# Shaping a nanobody against trehalose 6-phosphate phosphatase

The target is trehalose 6-phosphate phosphatase from Hyphomicrobiales: MRGVQKPPTLDLPAGQWALFLDIDGTLLEHASHPDAVFVSEELRGLLGNIEQRLGGALAFITGRSVSVADRLFHPLKLRVAGLYGLEHRLTPDGPVEVADAPADVAALADAIEAELGRNQVYIERKGPILAIHTRAAPHLLARATHLVEQALAQLPDGYRVILGNAGVELMPLEAAKGAAVRRFMTIPPFAGRRPVFLGDDAPDENGFEAINEAGGISIRIRPRGPTAAEYVLNDVSSAIGWLKANFETSPVP

The starting nanobody, numbered sequentially along its chain: QVQLQESGGGLEQPGGSLRLSCATSGVLESFNILGWYRQAPGKQRELVATFNSDDDIYYADFVEGRFTISRDNAKNTVYLQMNGLRPEDTAVYYCHAMRNDLPLNRAARYWGQGTQVTVSS

The two are predicted to dock like this:
Amino acid sequence: MRGVQKPPTLDLPAGQWALFLDIDGTLLEHASHPDAVFVSEELRGLLGNIEQRLGGALAFITGRSVSVADRLFHPLKLRVAGLYGLEHRLTPDGPVEVADAPADVAALADAIEAELGRNQVYIERKGPILAIHTRAAPHLLARATHLVEQALAQLPDGYRVILGNAGVELMPLEAAKGAAVRRFMTIPPFAGRRPVFLGDDAPDENGFEAINEAGGISIRIRPRGPTAAEYVLNDVSSAIGWLKANFETSPVP
Amino acid sequence: QVQLQESGGGLEQPGGSLRLSCATSGVLESFNILGWYRQAPGKQRELVATFNSDDDIYYADFVEGRFTISRDNAKNTVYLQMNGLRPEDTAVYYCHAMRNDLPLNRAARYWGQGTQVTVSS
């Protein structure tokens, strides 16, 4: 049964690993509003040290936009796949490449907001992606999901709904963390390395599958039911500890 | 394959009570959303009550405090206690579950076959 064991201590030189990290729920605890998160100086330092030890083979794979990820981690600027891979920055100094989106979901977002009441949930409009955050009103998750499923029925093929514990998202099929991981693995410094992916929620499952296919190490944080990830960790603190033990500090004697 | 099996429907008088049960073949904690819908003849299926995995509960406005949703994780069973029944509660009641389909990485819906509740006028 996948997802029941702790990840191993890594036994290969740092230069043979590629590391992919979700942000929210993996490196940072979730907040009731996505703008209420804080990145400590210690976390920035950790990630900078890991990037250096990996020779640059570190990337964020996140539902946040590239610009938001950069703002949160400023002045640290990593390679990143944002909006679940609809935006990519393949090198720290490089441009942000943006995928075309099939449809505009703004009118659907407006209708859902009107139905739920404007102050009950936070509706995040991320270009072609609609995210409804229910942490501030958890009893509304089921109703929000019902409304999003109705909205899905009005869209052309090529969209999906993903459930979370405290939110629901409507997104193009192209918004897929696995595809983003595979793209990074075709280029230096990632190519030829064994990949590692840490994530905490349903959108990360696609990334775990890509990792498993590549013979890498997939780690789900705070699992809530079945997961494709081979390993689990209990919380953000455990994820940070594992990263420190394997990538920042000296190898275990 | 998830299977949902309802029971407990029947004929009741106004003001009476019924307890609906839904046995699931899956572990209840694996579902993001569990609950009940109903459909009266000639009407659209409508949400009655749901909860998420943390027991955050939603009731439709027409419930007006008369129904209570609950679960027994050990028995993989969801309940709807229906009190103060009215003729307008006459409908087929459906158990409903949602979780992400792991291989397809998208939300999947599951429905029971339904159980008839009839409240005499």
């Amino acid at each position: 049964m996948r997802g029941v064991q702790k990840p191993p201590t890594l036994d290969l030189p740092a230069g043979q690993w590629a590391l992919f990290l979700d942000i929210d729920g993996t490196l940072l605890e979730h907040a009731s509003h996505p703008d209420a998160v804080f990145v400590s100086e210690e976390l920035r330092g950790l990630l900078g040290n890991i990037e250096q030890r990996l020779g640059g083979a570190l990337a964020f794979i996140t539902g946040r936009s590239v610009s938001v990820a950069d703002r949160l981690f400023h002045p640290l600027k990593l390679r990143v796949a944002g909006l679940y891979g609809l935006e990519h920055r393949l090198t720290p100094d490089g441009p942000v490449e943006v995928a075309d989106a099939p449809a505009d979901v703004a009118a659907l977002a407006d209708a859902i907001e009107a139905e739920l009441g404007r102050n009950q949930v936070y509706i995040e409009r991320k270009g072609p992606i609609l995210a409804i955050h229910t942490r501030a009103a958890p009893h509304l998750l089921a109703r929000a999901t019902h409304l999003v499923e109705q909205a899905l029925a009005q869209l052309p093929d090529g969209y999906r709904v993903i459930l979370g514990n405290a939110g629901v998202e409507l997104m193009p099929l192209e918004a897929a963390k696995g595809a983003a991981v595979r793209r990074f693995m075709t280029i230096p410094p990632f190519a030829g390395r064994r990949p590692v992916f840490l994530g905490d929620d349903a959108p990360d499952e696609n990334g775990f599958e890509a990792i498993n296919e590549a013979g890498g190490i997939s780690i789900r944080i705070r699992p809530r039911g079945p997961t494709a990830a081979e390993y689990v960790l209990n919380d953000v603190s455990s994820a940070i500890g594992w990263l420190k033990a394997n990538f920042e500090t000296s190898p275990v004697p | 394959q998830v299977q949902l099996q309802e029971s407990g429907g029947g004929l009741e008088q106004p003001g009476g009570s019924l307890r609906l049960s839904c046995a699931t073949s899956g572990v209840l904690e694996s579902f993001n959303i569990l609950g009940w819908y109903r459909q009266a003849p000639g009407k659209q299926r409508e949400l009655v009550a749901t909860f998420n995995s943390d027991d955050d509960i939603y009731y439709a406005d027409f419930v007006e405090g008369r129904f209570t949703i609950s679960r027994d994780n050990a028995k993989n069973t969801v309940y709807l206690q229906m009190n103060g029944l009215r003729p307008e509660d006459t409908a087929v009641y459906y158990c409903h579950a949602m979780r992400n389909d792991l291989p397809l990485n998208r939300a999947a819906r599951y429905w029971g076959q339904g159980t008839q509740v009839t409240v005499s006028s």

Every structure and effect here comes from computer prediction, with no binding measured.

## The three CDR loops

The first candidate changes the nanobody with I33L and R106T. I33, in CDR1, rests against the target's A142 and T145, and R106, in CDR3, against its R160. Predicted affinity holds about level, so the starting design remains the reference. L33 keeps only A142, while T106 just grazes R160 and V161. Contacts gained and lost elsewhere may balance out.

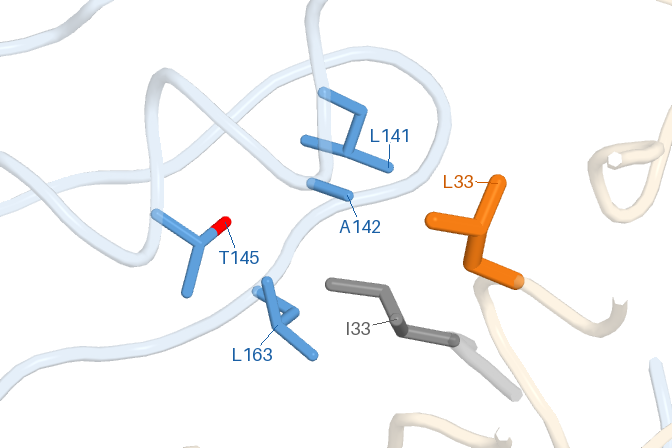
I33L near target L141, A142, T145 and L163, with the old side chain gray, the new one orange and target residues blue. The close-ups each come from a single predicted structure, whose polar contacts are dashed; the text counts only contacts that most of the models share.

Next come N32M, N100V and R106M. The nanobody's N32 and N100 both touch target L163, N100 also hydrogen bonds to its backbone, and R106 lies against target R160. Predicted binding is far weaker, and no reliable complex emerges. Valine cannot make asparagine's side-chain hydrogen bonds, a possible cause, though any of the changes could be responsible.

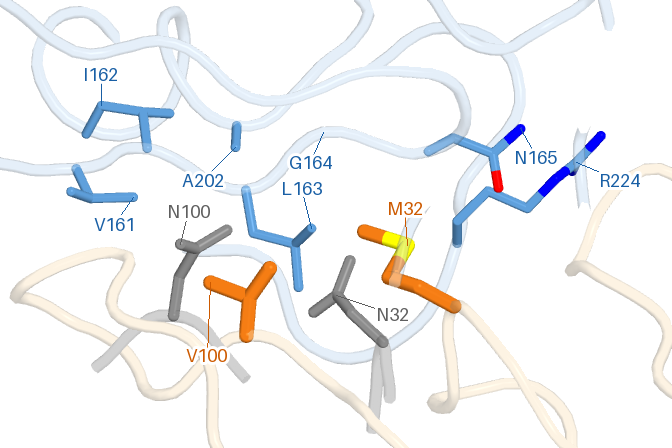
N32M and N100V beside target residues V161 to N165.

T50S and N52F in CDR2 are paired with R106Y. T50 touches the target's A142, N52 skims P138 and L141, and R106 meets R160. This candidate ranks far worse, with its placement on the target uncertain. A phenyl ring at 52 may crowd the nearby helix, but its effect cannot be separated from the others.

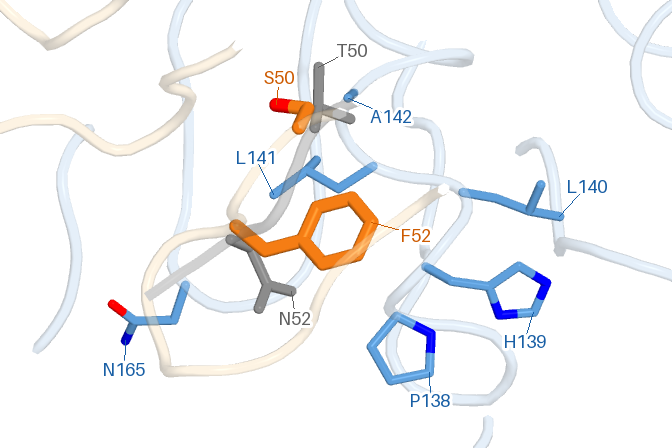
N52F and T50S beside target residues P138 to A142.

Another candidate combines D54T, R106L and A107M. D54 forms a salt bridge with target R224, R106 contacts R160, and A107 nestles against V161 and L163, hydrogen bonding backbone to backbone with V161. Predicted affinity falls steeply, leaving no dependable structure. Lost charge at 54 or extra bulk at 107 are both plausible causes.

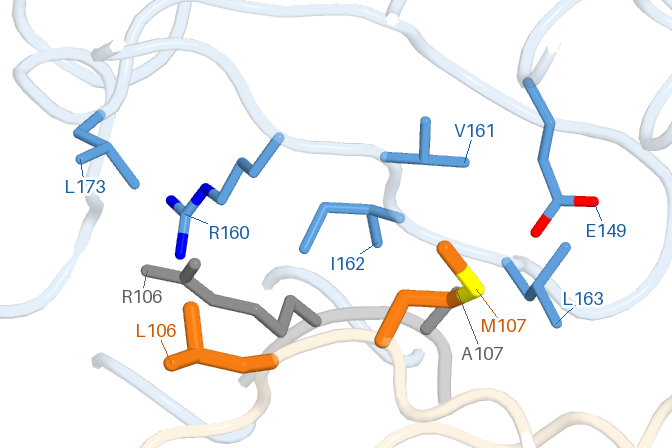
A107M and R106L near target E149 and R160 to L163.

D56I, Y58H and P103H follow. In CDR2, D56 touches the target's P138 and Y58 its R143, while P103 in CDR3 has no lasting partner. The ranking hardly moves. I56 adds H139, H58 gives up R143 and only brushes H139, and H103 makes glancing contact with E209, so small gains may offset small losses.

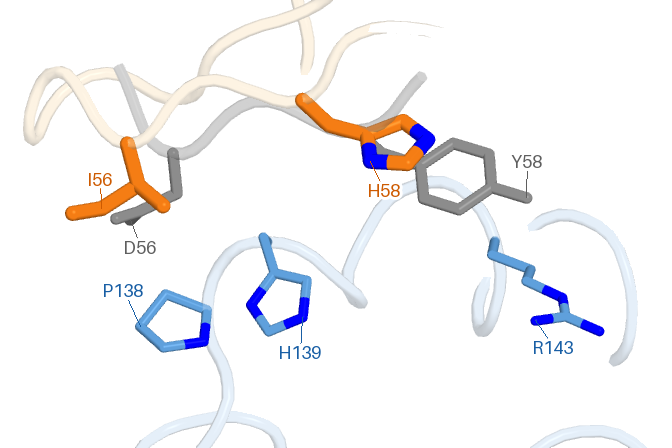
D56I and Y58H with target P138, H139 and R143.

## CDR3 and its surroundings

A107Y is tried alone, replacing the alanine that lies against target V161 and L163 and bonds to the V161 backbone. The change is expected to hurt badly, and the nanobody no longer has a convincing placement. Tyrosine can make the same backbone bond, so the likely problem is size: its ring may hold the two backbones apart.

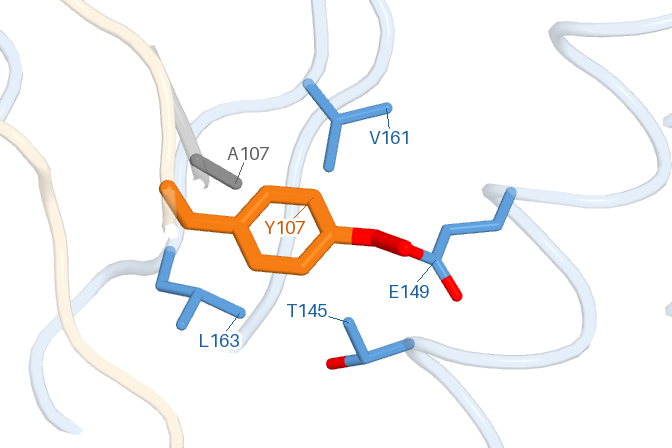
A107Y among target T145, E149, V161 and L163.

N100Y and N105F put aromatic rings into CDR3. N100 hydrogen bonds to the backbone of target L163, and N105 uses its own backbone to bond with target R160. Predicted binding is much weaker, with no trustworthy arrangement to inspect. Either ring might be too bulky, and N100Y also removes an amide that may anchor the loop.

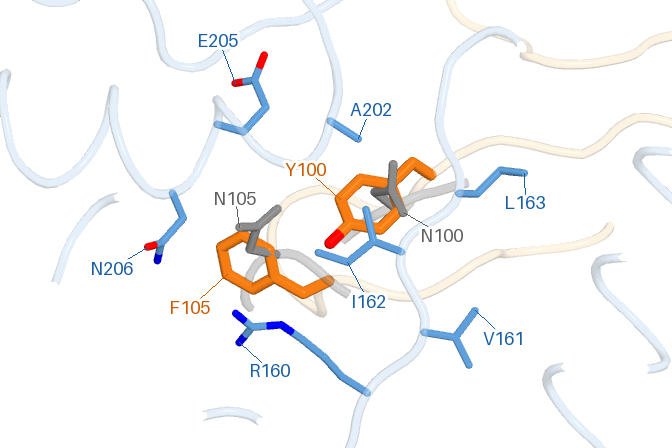
N100Y and N105F near target R160 to L163, A202, E205 and N206.

The next candidate carries I33M, D56Y and N105D. I33 contacts the target's A142 and T145, D56 touches P138, and N105 has its backbone bond to R160. Predicted affinity is essentially unchanged. M33 keeps both partners, Y56 adds H139, and D105 adds a salt bridge to R160. Losses elsewhere, including the bond from nanobody S53 to target R224, may cancel any benefit.

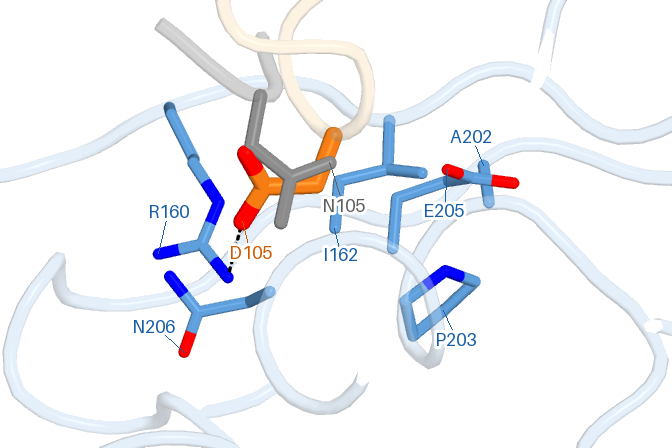
N105D near target R160, I162, E205 and N206.

P103T, on its own, replaces a CDR3 proline with no steady hold on the target. Predicted affinity rises, and this candidate becomes the reference. The contacts do not explain why: T103 finds no steady partner either, and the nanobody's S53 loses its bond to target R224. Removing proline's rigid ring may let the loop settle more comfortably.

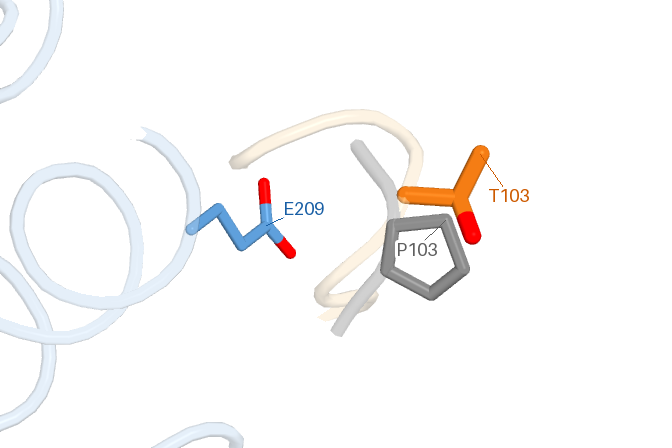
P103T with target E209.

## CDR2 and CDR3

On that background come Y58D and L102I. Y58 now leans on the target's L140 and R143, and L102 on E205. The pair ranks better and is carried forward in the reference. D58 touches H139 and forms a salt bridge with R143, I102 shifts to E209, and nanobody N52 gains a hydrogen bond to the backbone of target P138. Pairing an acid with arginine is an appealing explanation, though neither change is tested alone.

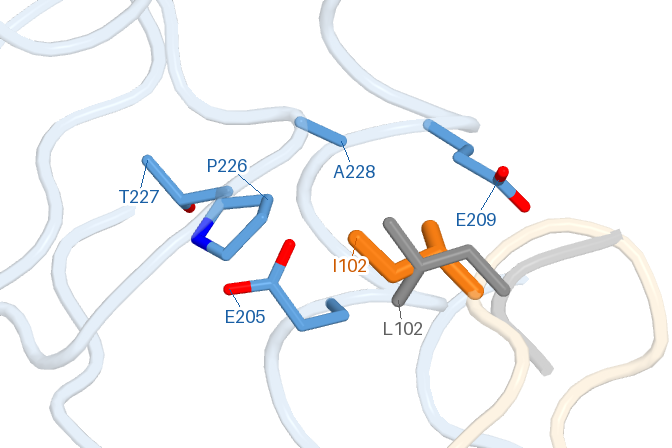
L102I near target E205, E209 and P226 to A228.

D54N, N100Y and A107G each alter a residue with a polar link to the target: D54's salt bridge to R224, N100's bond to the L163 backbone, and A107's backbone pairing with V161. Predicted binding weakens drastically, and the complex cannot be modelled with confidence. Glycine cannot crowd the site but may loosen the loop. The lost charge at 54 and the ring at 100 are also suspects.

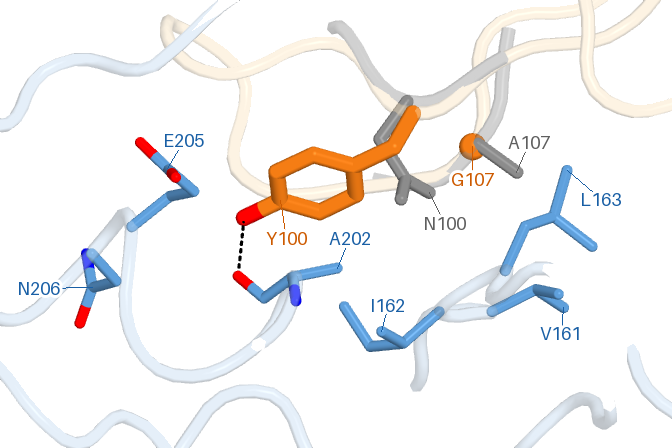
N100Y and A107G near target V161 to L163, A202, E205 and N206.

With D56F and I102R, the residues replaced are D56, against the target's P138 and H139, and I102, against E209. The result ranks alongside the reference. F56 keeps the same partners, and R102 touches A228 without forming a salt bridge to the nearby glutamates. A complementary charge probably needs the right geometry to help.

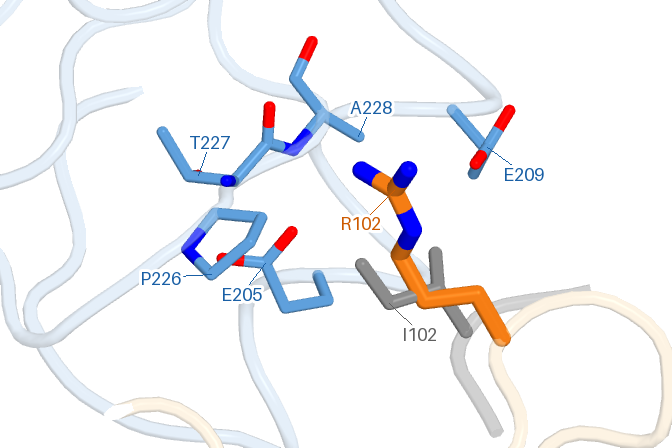
I102R near target E205, E209 and P226 to A228.

N105H changes a residue that bonds to target R160 through its backbone and also touches N206. Predicted binding is neither stronger nor weaker. H105 preserves both interactions, reaches E205 and hydrogen bonds to E209. The backbone bond, shared by asparagine, aspartate and histidine here, may matter more than added side-chain contacts.

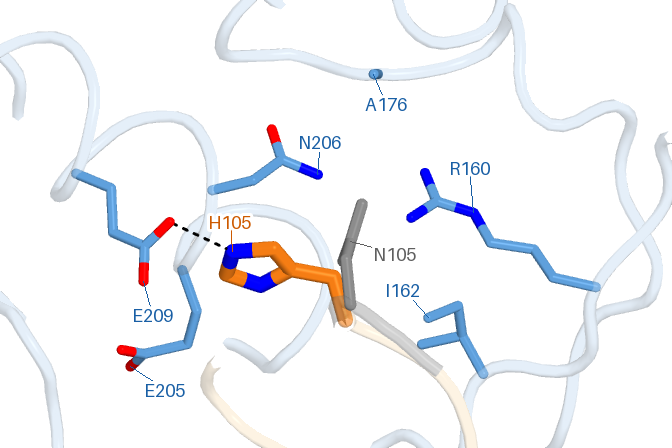
N105H near target R160, E205, N206 and E209.

I102L restores the original leucine, alongside R109T. I102 touches the target's E209, and R109 forms a salt bridge with E149. Predicted affinity stays about the same. L102 returns to E205, and T109 hydrogen bonds to E149, perhaps standing in for the salt bridge. This tolerance of leucine hints that Y58D drove the earlier gain.

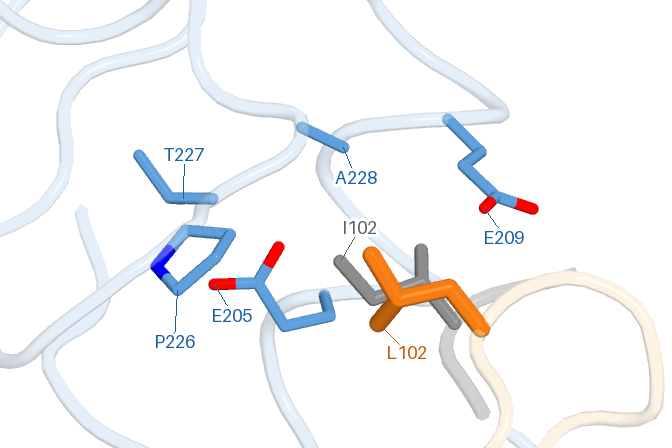
I102L near target E205, E209 and P226 to A228.

## CDR1 and the edges of the interface

N32G removes a side chain that contacts target L163, while D56N neutralizes one lying against P138 and H139. Together they are expected to make little difference. G32 only brushes L141, and N56 keeps its partners. The nanobody's I33 picks up L163, possibly compensating as N32 and A107 lose touch with it.

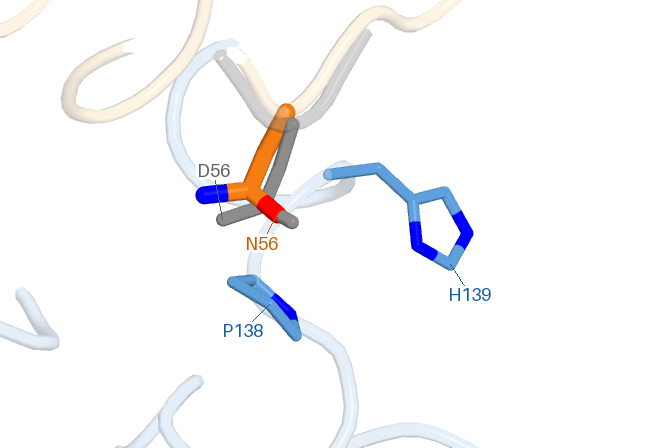
D56N beside target P138 and H139.

D56N appears again, now with S30D and T103K. S30 touches the target's P226, D56 sits against P138 and H139, and T103 has no stable contact. Predicted binding is stronger, making this the new reference. D30 and N56 retain those partners, while K103 forms a salt bridge with target E209, and nanobody N52 moves its hydrogen bond from the P138 backbone to that of H139. The salt bridge is a plausible contributor, but the three changes share the credit.

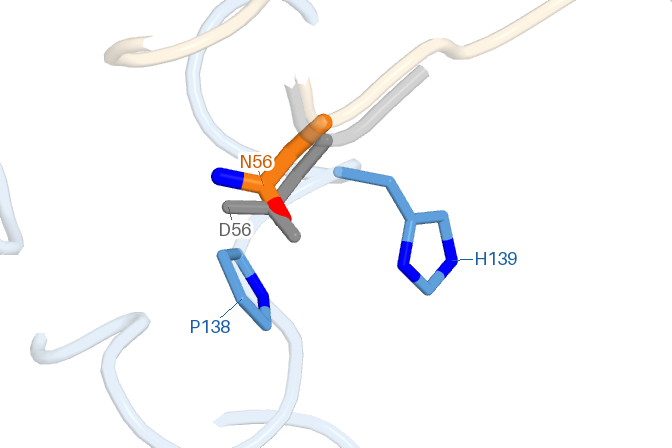
D56N with target residues P138 and H139.

## What this target wants

The best design overall carries S30D, D56N, Y58D, L102I and P103K. It ranks far better than the start, and its interface is predicted with confidence.

Its sequence is: QVQLQESGGGLEQPGGSLRLSCATSGVLEDFNILGWYRQAPGKQRELVATFNSDDNIDYADFVEGRFTISRDNAKNTVYLQMNGLRPEDTAVYYCHAMRNDIKLNRAARYWGQGTQVTVSS

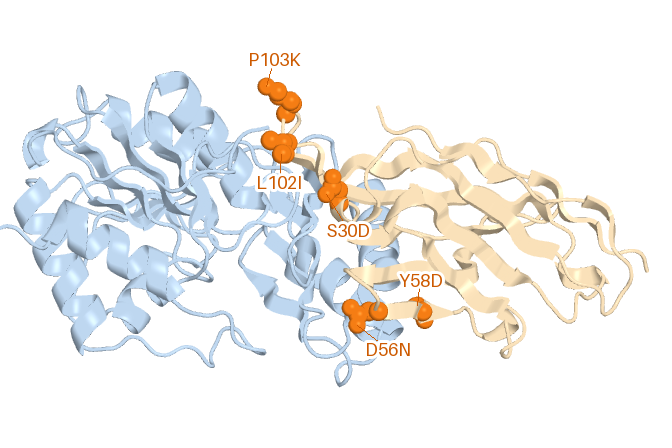
The whole final complex, with the target pale blue, the nanobody pale orange and side chains that differ from the start as orange spheres.

The predictions favor a CDR3 that grips the target's R160 to L163 strand, through backbone bonds from nanobody positions 105 and 107, an alanine at 107 and an asparagine at 100. Hydrophobic side chains, I33 and M98, cover nonpolar surface around target A142, T145 and L163, while the nanobody's N52 bonds to the helix backbone at H139 and A142.

Around that core, the favored design matches charges: nanobody D58 to target R143, K103 to E209, and R109 to E149, although threonine appears acceptable at 109. Position 103 does better without proline, and positions 56 and 102 accept varied side chains.

The clearest thing to avoid is bulk at 107, where tyrosine alone is enough to spoil the predicted complex. Replacing N100 also looks risky, as does changing T50, N52 or D54, though these are only ever altered in combinations. Extra contacts alone often leave predicted affinity where it was.